Substitutions in a minibinder against a bacterial peptidase S9 protein

An exposed β-strand flanked by largely nonpolar helices poses two chemical problems: its backbone needs hydrogen-bond partners, and the surfaces beside it need side chains that fit well enough to exclude water. The target presenting this site was a bacterial peptidase S9 prolyl oligopeptidase catalytic domain-containing protein.

Target sequence: MIIANSIGAFFTMHVLSDMPIERAHFISPVVNMENLIINMMKKANVSENELRDKGEIDTPFGEKLSWKYLRYVREHPVRWAAPTHILYGAKDNLTSFKIISEFAHQIGATLTVMKNGEHRFHTEEQMRFLDNWLQSFTGSKLSVK

Starting minibinder, 64 residues: MLDPLMKRLRKYLKNEYDVYSMENPKSDDVVIVVAKNGKAKKIIEKLAKPAEEKFGPKPKVEKL

Structure prediction before any mutation:
């Protein structure tokens, strides 16, 4: 069993795609890393040519842009087949509902949406929702939404 | 993120499973692996090398 959030979920799916994983629980997963990187470039006003020429560019919001990484994610699309449960916050500003819902459908994952959930679950309400969501899978039964 | 997850894992895993975590010290991104017979360590070590190479910051790997 694997539990991962955000970029940790992307990494899990990329590295462990050929392994017999019993199930995965992803919280605010990054499922389209290319789209995330392109959106970060737009936010930082960084063109693809600038990134290629410099190789790496630090952003004002604490992230590093990497040309090698952008090329890599374009050439290596995520493939994931393990039974998967996704928790998604409706207010997530990194991954749109369209992207996460299409991904969940593509891989046959369950998708649970918290109306007031953000990319990082951190408030008492959000953490309580996360707790209840995790607890619902310890009873060994899946709910399709 | 780790503390609520650990509370749930302790309640339902008993002492039959190995639990390993990999955490990015800069972003609070986490991966938790739960398996038997030393498999959790092997899986988390497989994740840690590419994470270090791709993300830059060395991930923090712990046995829970």
């Amino acid at each position: 069993m694997i539990i991962a959030n955000s970029i940790g979920a992307f990494f899990t799916m990329h590295v462990l795609s050929d392994m017999p994983i019993e199930r995965a629980h992803f919280i605010s997963p990054v499922v389209n890393m290319e789209n995330l990187i392109i959106n970060m470039m737009k936010k930082a006003n960084v063109s693809e040519n600038e990134l290629r020429d410099k190789g790496e560019i630090d952003t004002p919001f604490g992230e590093k842009l990497s040309w090698k990484y952008l090329r890599y994610v374009r050439e290596h699309p995520v493939r994931w087949a393990a039974p998967t449960h996704i928790l998604y916050g409706a207010k997530d500003n990194l991954t749109s509902f369209k992207i996460i819902s299409e991904f969940a459908h593509q891989i046959g994952a369950t998708l649970t949406v918290m109306k007031n959930g953000e990319h990082r679950f951190h408030t008492e309400e959000q953490m309580r929702f996360l707790d209840n969501w995790l607890q619902s899978f310890t009873g060994s039964k899946l709910s399709v939404k | 993120m780790l503390d609520p997850l650990m509370k749930r894992l302790r309640k339902y895993l008993k002492n039959e499973y190995d639990v390993y975590s990999m955490e990015n010290p800069k972003s609070d991104d986490v991966v938790i692996v739960v398996a038997k017979n030393g498999k959790a360590k092997k899986i988390i070590e497989k994740l840690a090398k590419p994470a270090e190479e791709k993300f830059g910051p060395k991930p923090k790997v712990e046995k829970l």

All structures and binding outcomes here were computational predictions, and none was measured experimentally. The binder's second strand paired with the target's N-terminal strand, and its two helices covered the neighboring surfaces. Each mutant was compared with the template, the best design up to that point, and a substitution was carried forward only where stated.

A51M lengthened a residue in the binder's second helix that touched target Phe11. The mutant scored level with the template. Methionine also reached only Phe11, suggesting that the extra length found little additional surface.

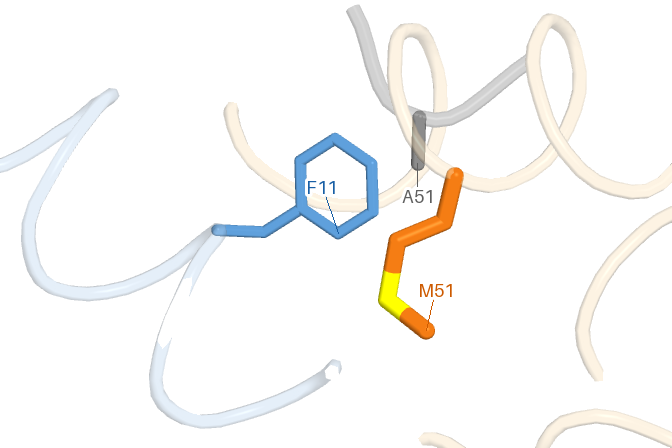
A51M beside target Phe11, with the old side chain in gray, the new one in orange and the target in blue. Only one of the repeated predictions is pictured each time, with dashes for its possible hydrogen bonds; the text counts only contacts that most of the models share.

F55W enlarged a second-helix ring that lay against target Phe11 and Tyr69. The substitution was predicted to be tolerated. Tryptophan left both partners for target Ile7, apparently trading one nonpolar surface for another of similar value.

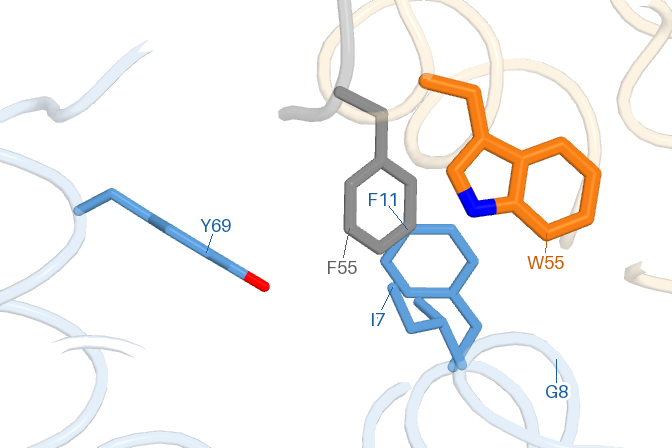
F55W with target Ile7, Gly8, Phe11 and Tyr69.

L5K placed a charge in the binder's first helix, where leucine had contacted target Ile3 and Leu134. Predicted binding was essentially unchanged. Lysine formed a salt bridge with target Asp131, which may have offset the lost hydrophobic contacts.

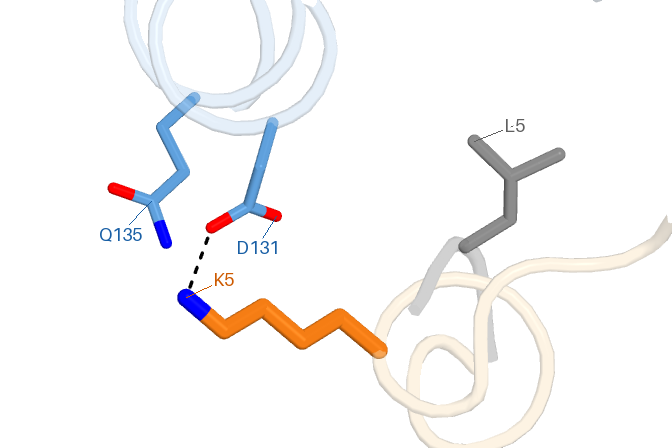
L5K near target Asp131 and Gln135, with the old binder overlaid on the new pose.

V31W replaced a small residue on the binder's pairing strand that sat against target Ala4 and Gly8. This mutant underperformed in silico. Tryptophan reached target Phe11 and hydrogen-bonded to Thr12 and the Gly8 backbone, but lost Ala4. Despite the added interactions, the indole was probably too bulky for a position so close to the target.

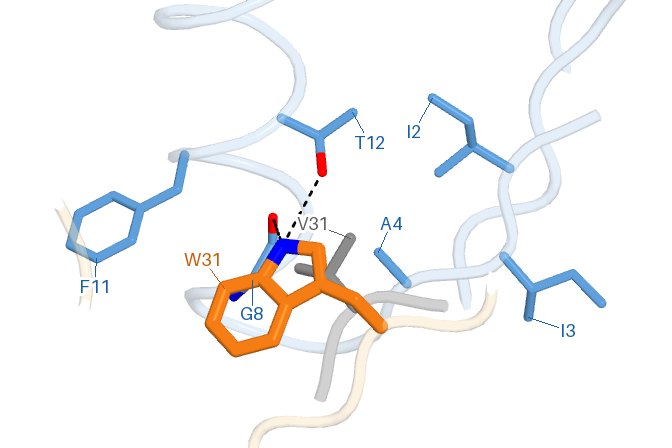
V31W among target Ala4, Gly8, Phe11 and Thr12.

V30H altered the adjacent strand residue, whose backbone hydrogen-bonded to target Asn5. It scored about the same as the template. Histidine preserved those bonds, as might be expected of interactions made by the main chain.

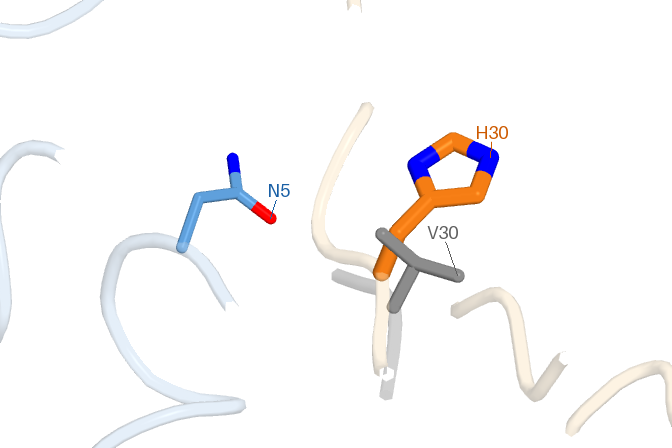
V30H beside target Asn5.

K46W removed a second-helix lysine that lay across target Val15, Leu16 and Met19 and formed a salt bridge with Asp18. The substitution was predicted to weaken binding. Tryptophan retained only Val15, suggesting that a rigid ring could not follow the surface covered by the flexible lysine.

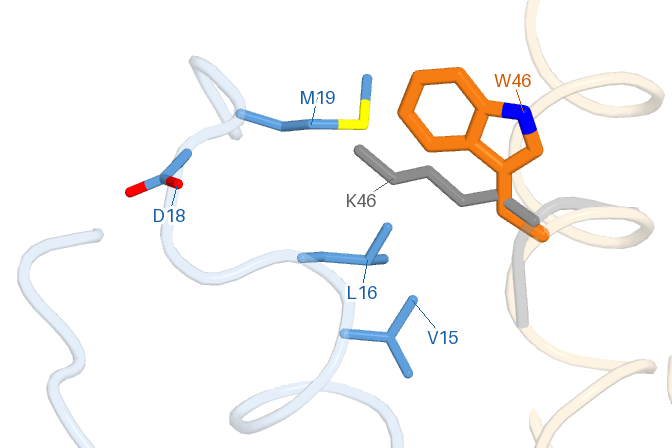
K46W with target Val15, Leu16, Asp18 and Met19.

V30L put a longer aliphatic side chain at the strand position bonded to target Asn5. The change was neutral in silico. The backbone bonds again persisted, which probably mattered more than the choice between valine and leucine.

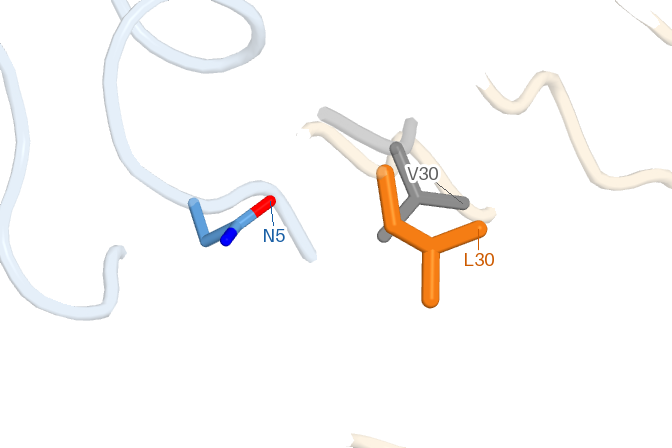
V30L next to target Asn5.

K46M exchanged the lysine spanning target Val15, Leu16, Asp18 and Met19 for an uncharged chain of similar length. It was predicted to be tolerated. Methionine touched only Met19 and made no salt bridge. Loss of charge alone therefore seemed unlikely to explain the tryptophan result, leaving bulk or rigidity as more plausible causes.

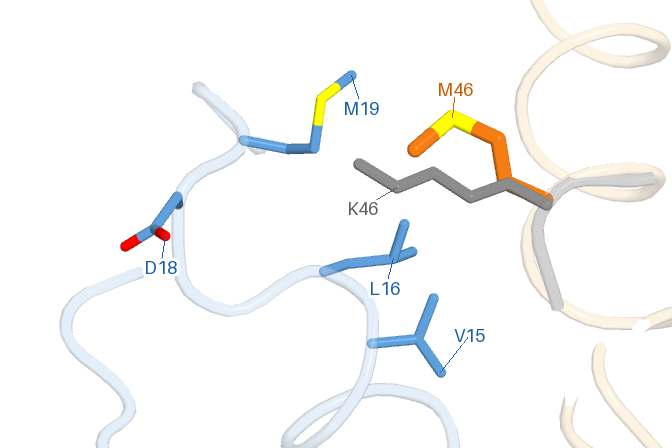
K46M with target Val15, Leu16, Asp18 and Met19.

P50K replaced a proline in the binder's second helix that contacted target Val15. The mutant scored above the template and took its place. Lysine touched both Val15 and Phe11 of the target, while binder Met22 and Leu47 also gained contact with Phe11. Removing proline may have let the helix settle more favorably, although the long hydrocarbon portion of lysine could also have contributed.

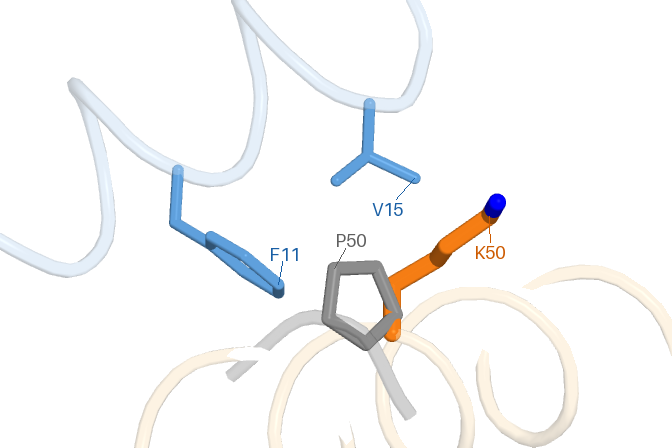
P50K beside target Phe11 and Val15.

E16Q neutralized a binder loop residue that had no persistent partner on the target. It performed much like the new template. Glutamine likewise stayed unengaged, so the charge here appeared unimportant.

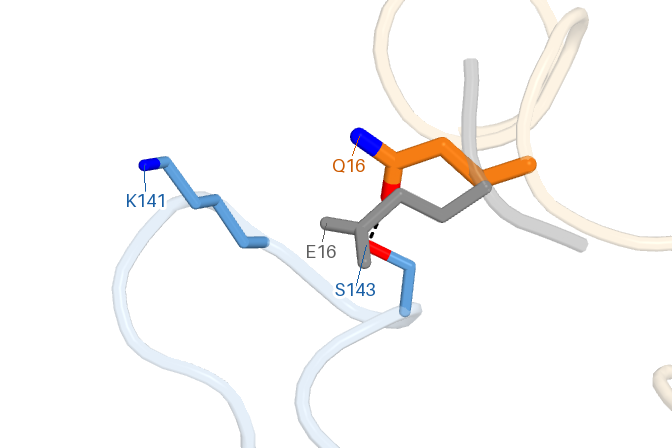
E16Q with target Lys141 and Ser143.

K54E reversed the charge of a second-helix residue that rested against target Tyr72. Predicted binding held steady. Glutamate made no lasting contact with the target, implying that the lysine's interaction had contributed little.

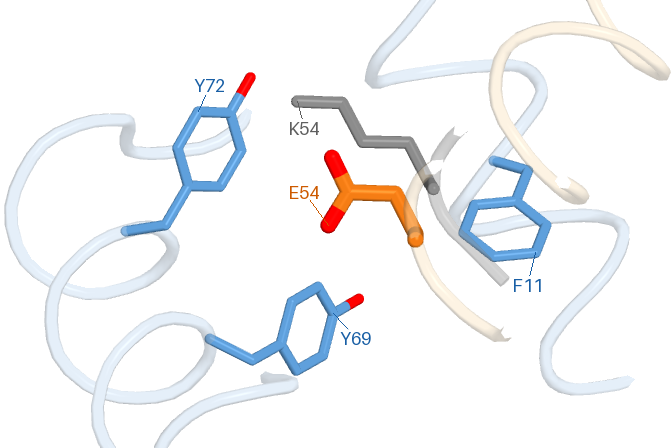
K54E with target Phe11, Tyr69 and Tyr72.

Y12F removed the hydroxyl from a first-helix tyrosine that, in this template, hydrogen-bonded to target Gln135 and touched both it and Leu142. The mutant scored on a par with the template. Phenylalanine lay against target Gln135 and Thr138, so the ring seemed sufficient without the hydrogen bond.

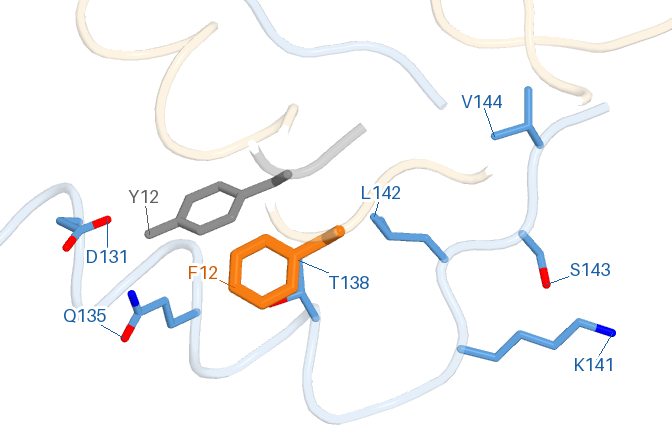
Y12F among target Asp131, Gln135, Thr138 and Leu142.

M1L changed the binder's N-terminal residue, which contacted target Asn5. This substitution was predicted to be neutral. Leucine kept the same partner and appeared to be an equivalent nonpolar replacement.

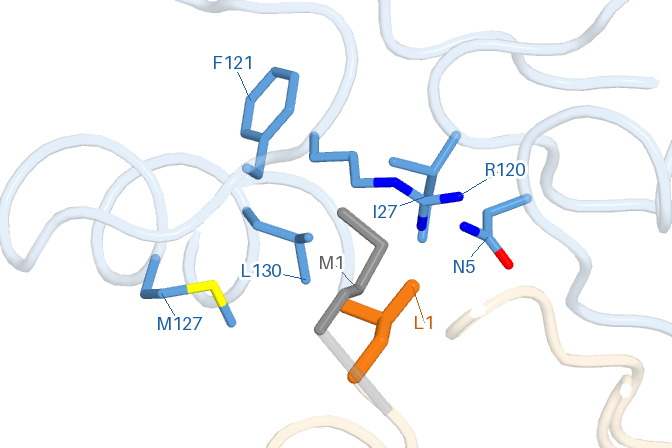
M1L with target Asn5, Ile27 and Met127.

P57L replaced a proline in the loop after the binder's second helix, where it had made no consistent contact with the target. The substitution was predicted to be advantageous and joined P50K in the template. Leucine reached target Phe11. Elsewhere, binder Phe55 gained target Phe10, and binder Asp29 exchanged a salt bridge with target Arg120 for contacts with Ser6 and Ile7. Fuller coverage of the aromatic patch was a likely reason for the gain, possibly aided by a more flexible loop.

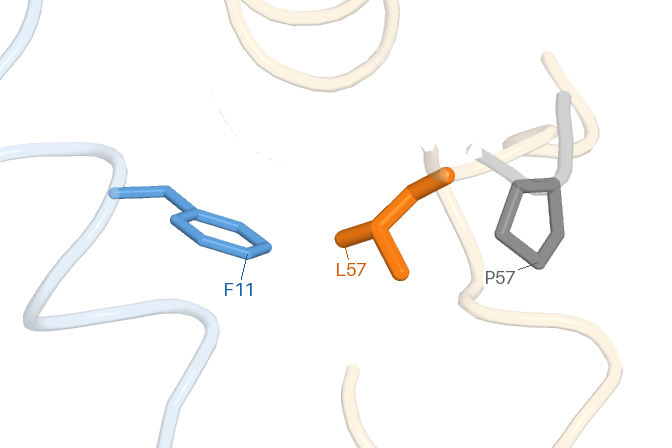
P57L beside target Phe11, with the old binder overlaid on the new pose.

D29F introduced an aromatic ring on the pairing strand, where aspartate had hydrogen-bonded to target Ser6 and touched Ile7. The mutant outperformed the template by a wide margin in silico and was carried forward. Phenylalanine gave up the hydrogen bond but covered target Ile7, Gly8 and Phe11. A carboxylate is costly to bury beside nonpolar groups, whereas the ring probably fitted the space above the glycine and shielded its neighbors from water.

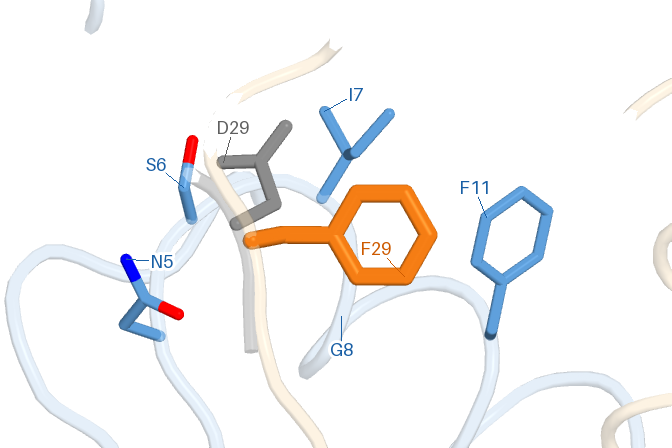
D29F with target Ser6, Ile7, Gly8 and Phe11.

V30Y placed a large ring next to binder Phe29, at the position whose backbone bonded to target Asn5. It was predicted to be severely damaging. Tyrosine kept those bonds and added contacts with target Ala4 and Asn5, but binder Leu5, Arg8 and Leu9 lost target Ile27, Met127 and Leu134, respectively. Because histidine and leucine had been tolerated, albeit in an earlier template, tyrosine may have exceeded the available room and disturbed the binder's first helix.

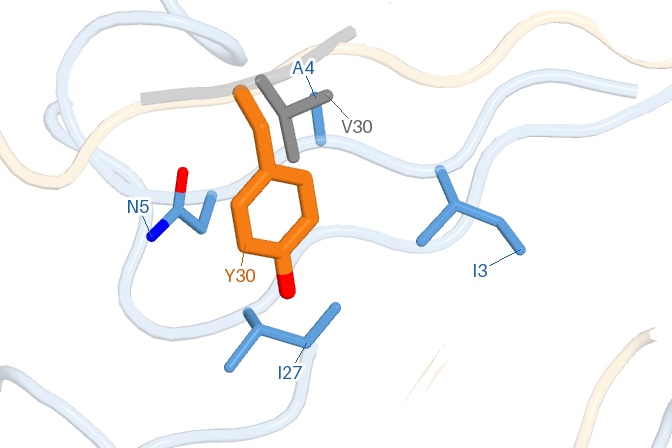
V30Y among target Ile3, Ala4, Asn5 and Ile27.

The best design overall combined P50K, P57L and D29F. It scored far above the starting binder, and its interface was predicted with confidence.

Final sequence: MLDPLMKRLRKYLKNEYDVYSMENPKSDFVVIVVAKNGKAKKIIEKLAKKAEEKFGLKPKVEKL

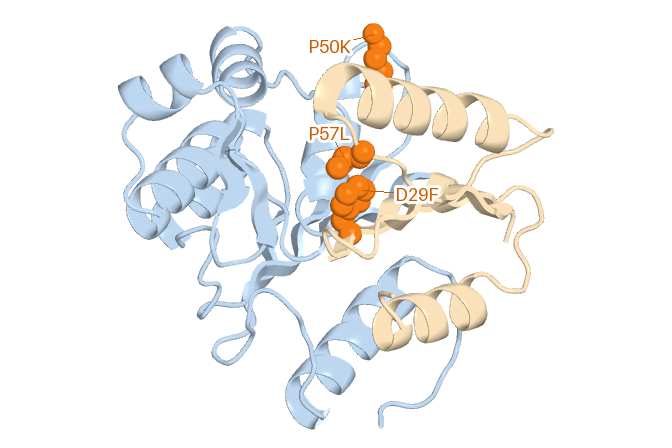
The final complex, with the target in pale blue, the binder in pale orange and the side chains changed by D29F, P50K and P57L as orange spheres.

Taken together, the predictions favored a binder that paired with the target's N-terminal strand through the backbone of Val30, Ile32 and Val34 and surrounded target Phe11 with nonpolar side chains. On the binder, that meant phenylalanine at position 29, leucine at 47 and 57, and an aromatic ring at 55, with lysine preferred to proline at 50. Binder Ile43 and Leu47 covered the adjoining patch of target Val15, Leu16 and Met19, alongside a flexible chain, charged or neutral, at 46. In the first helix, binder Leu9 and a ring at 12 lay against target Leu134, while binder Arg8 paired with target Asp131.

The predictions were largely indifferent to the charge changes tried at binder positions 5, 16 and 54. They disfavored tyrosine at 30 and tryptophan at 31 or 46, so added bulk appeared useful only where the target offered both nonpolar surface and room to receive it.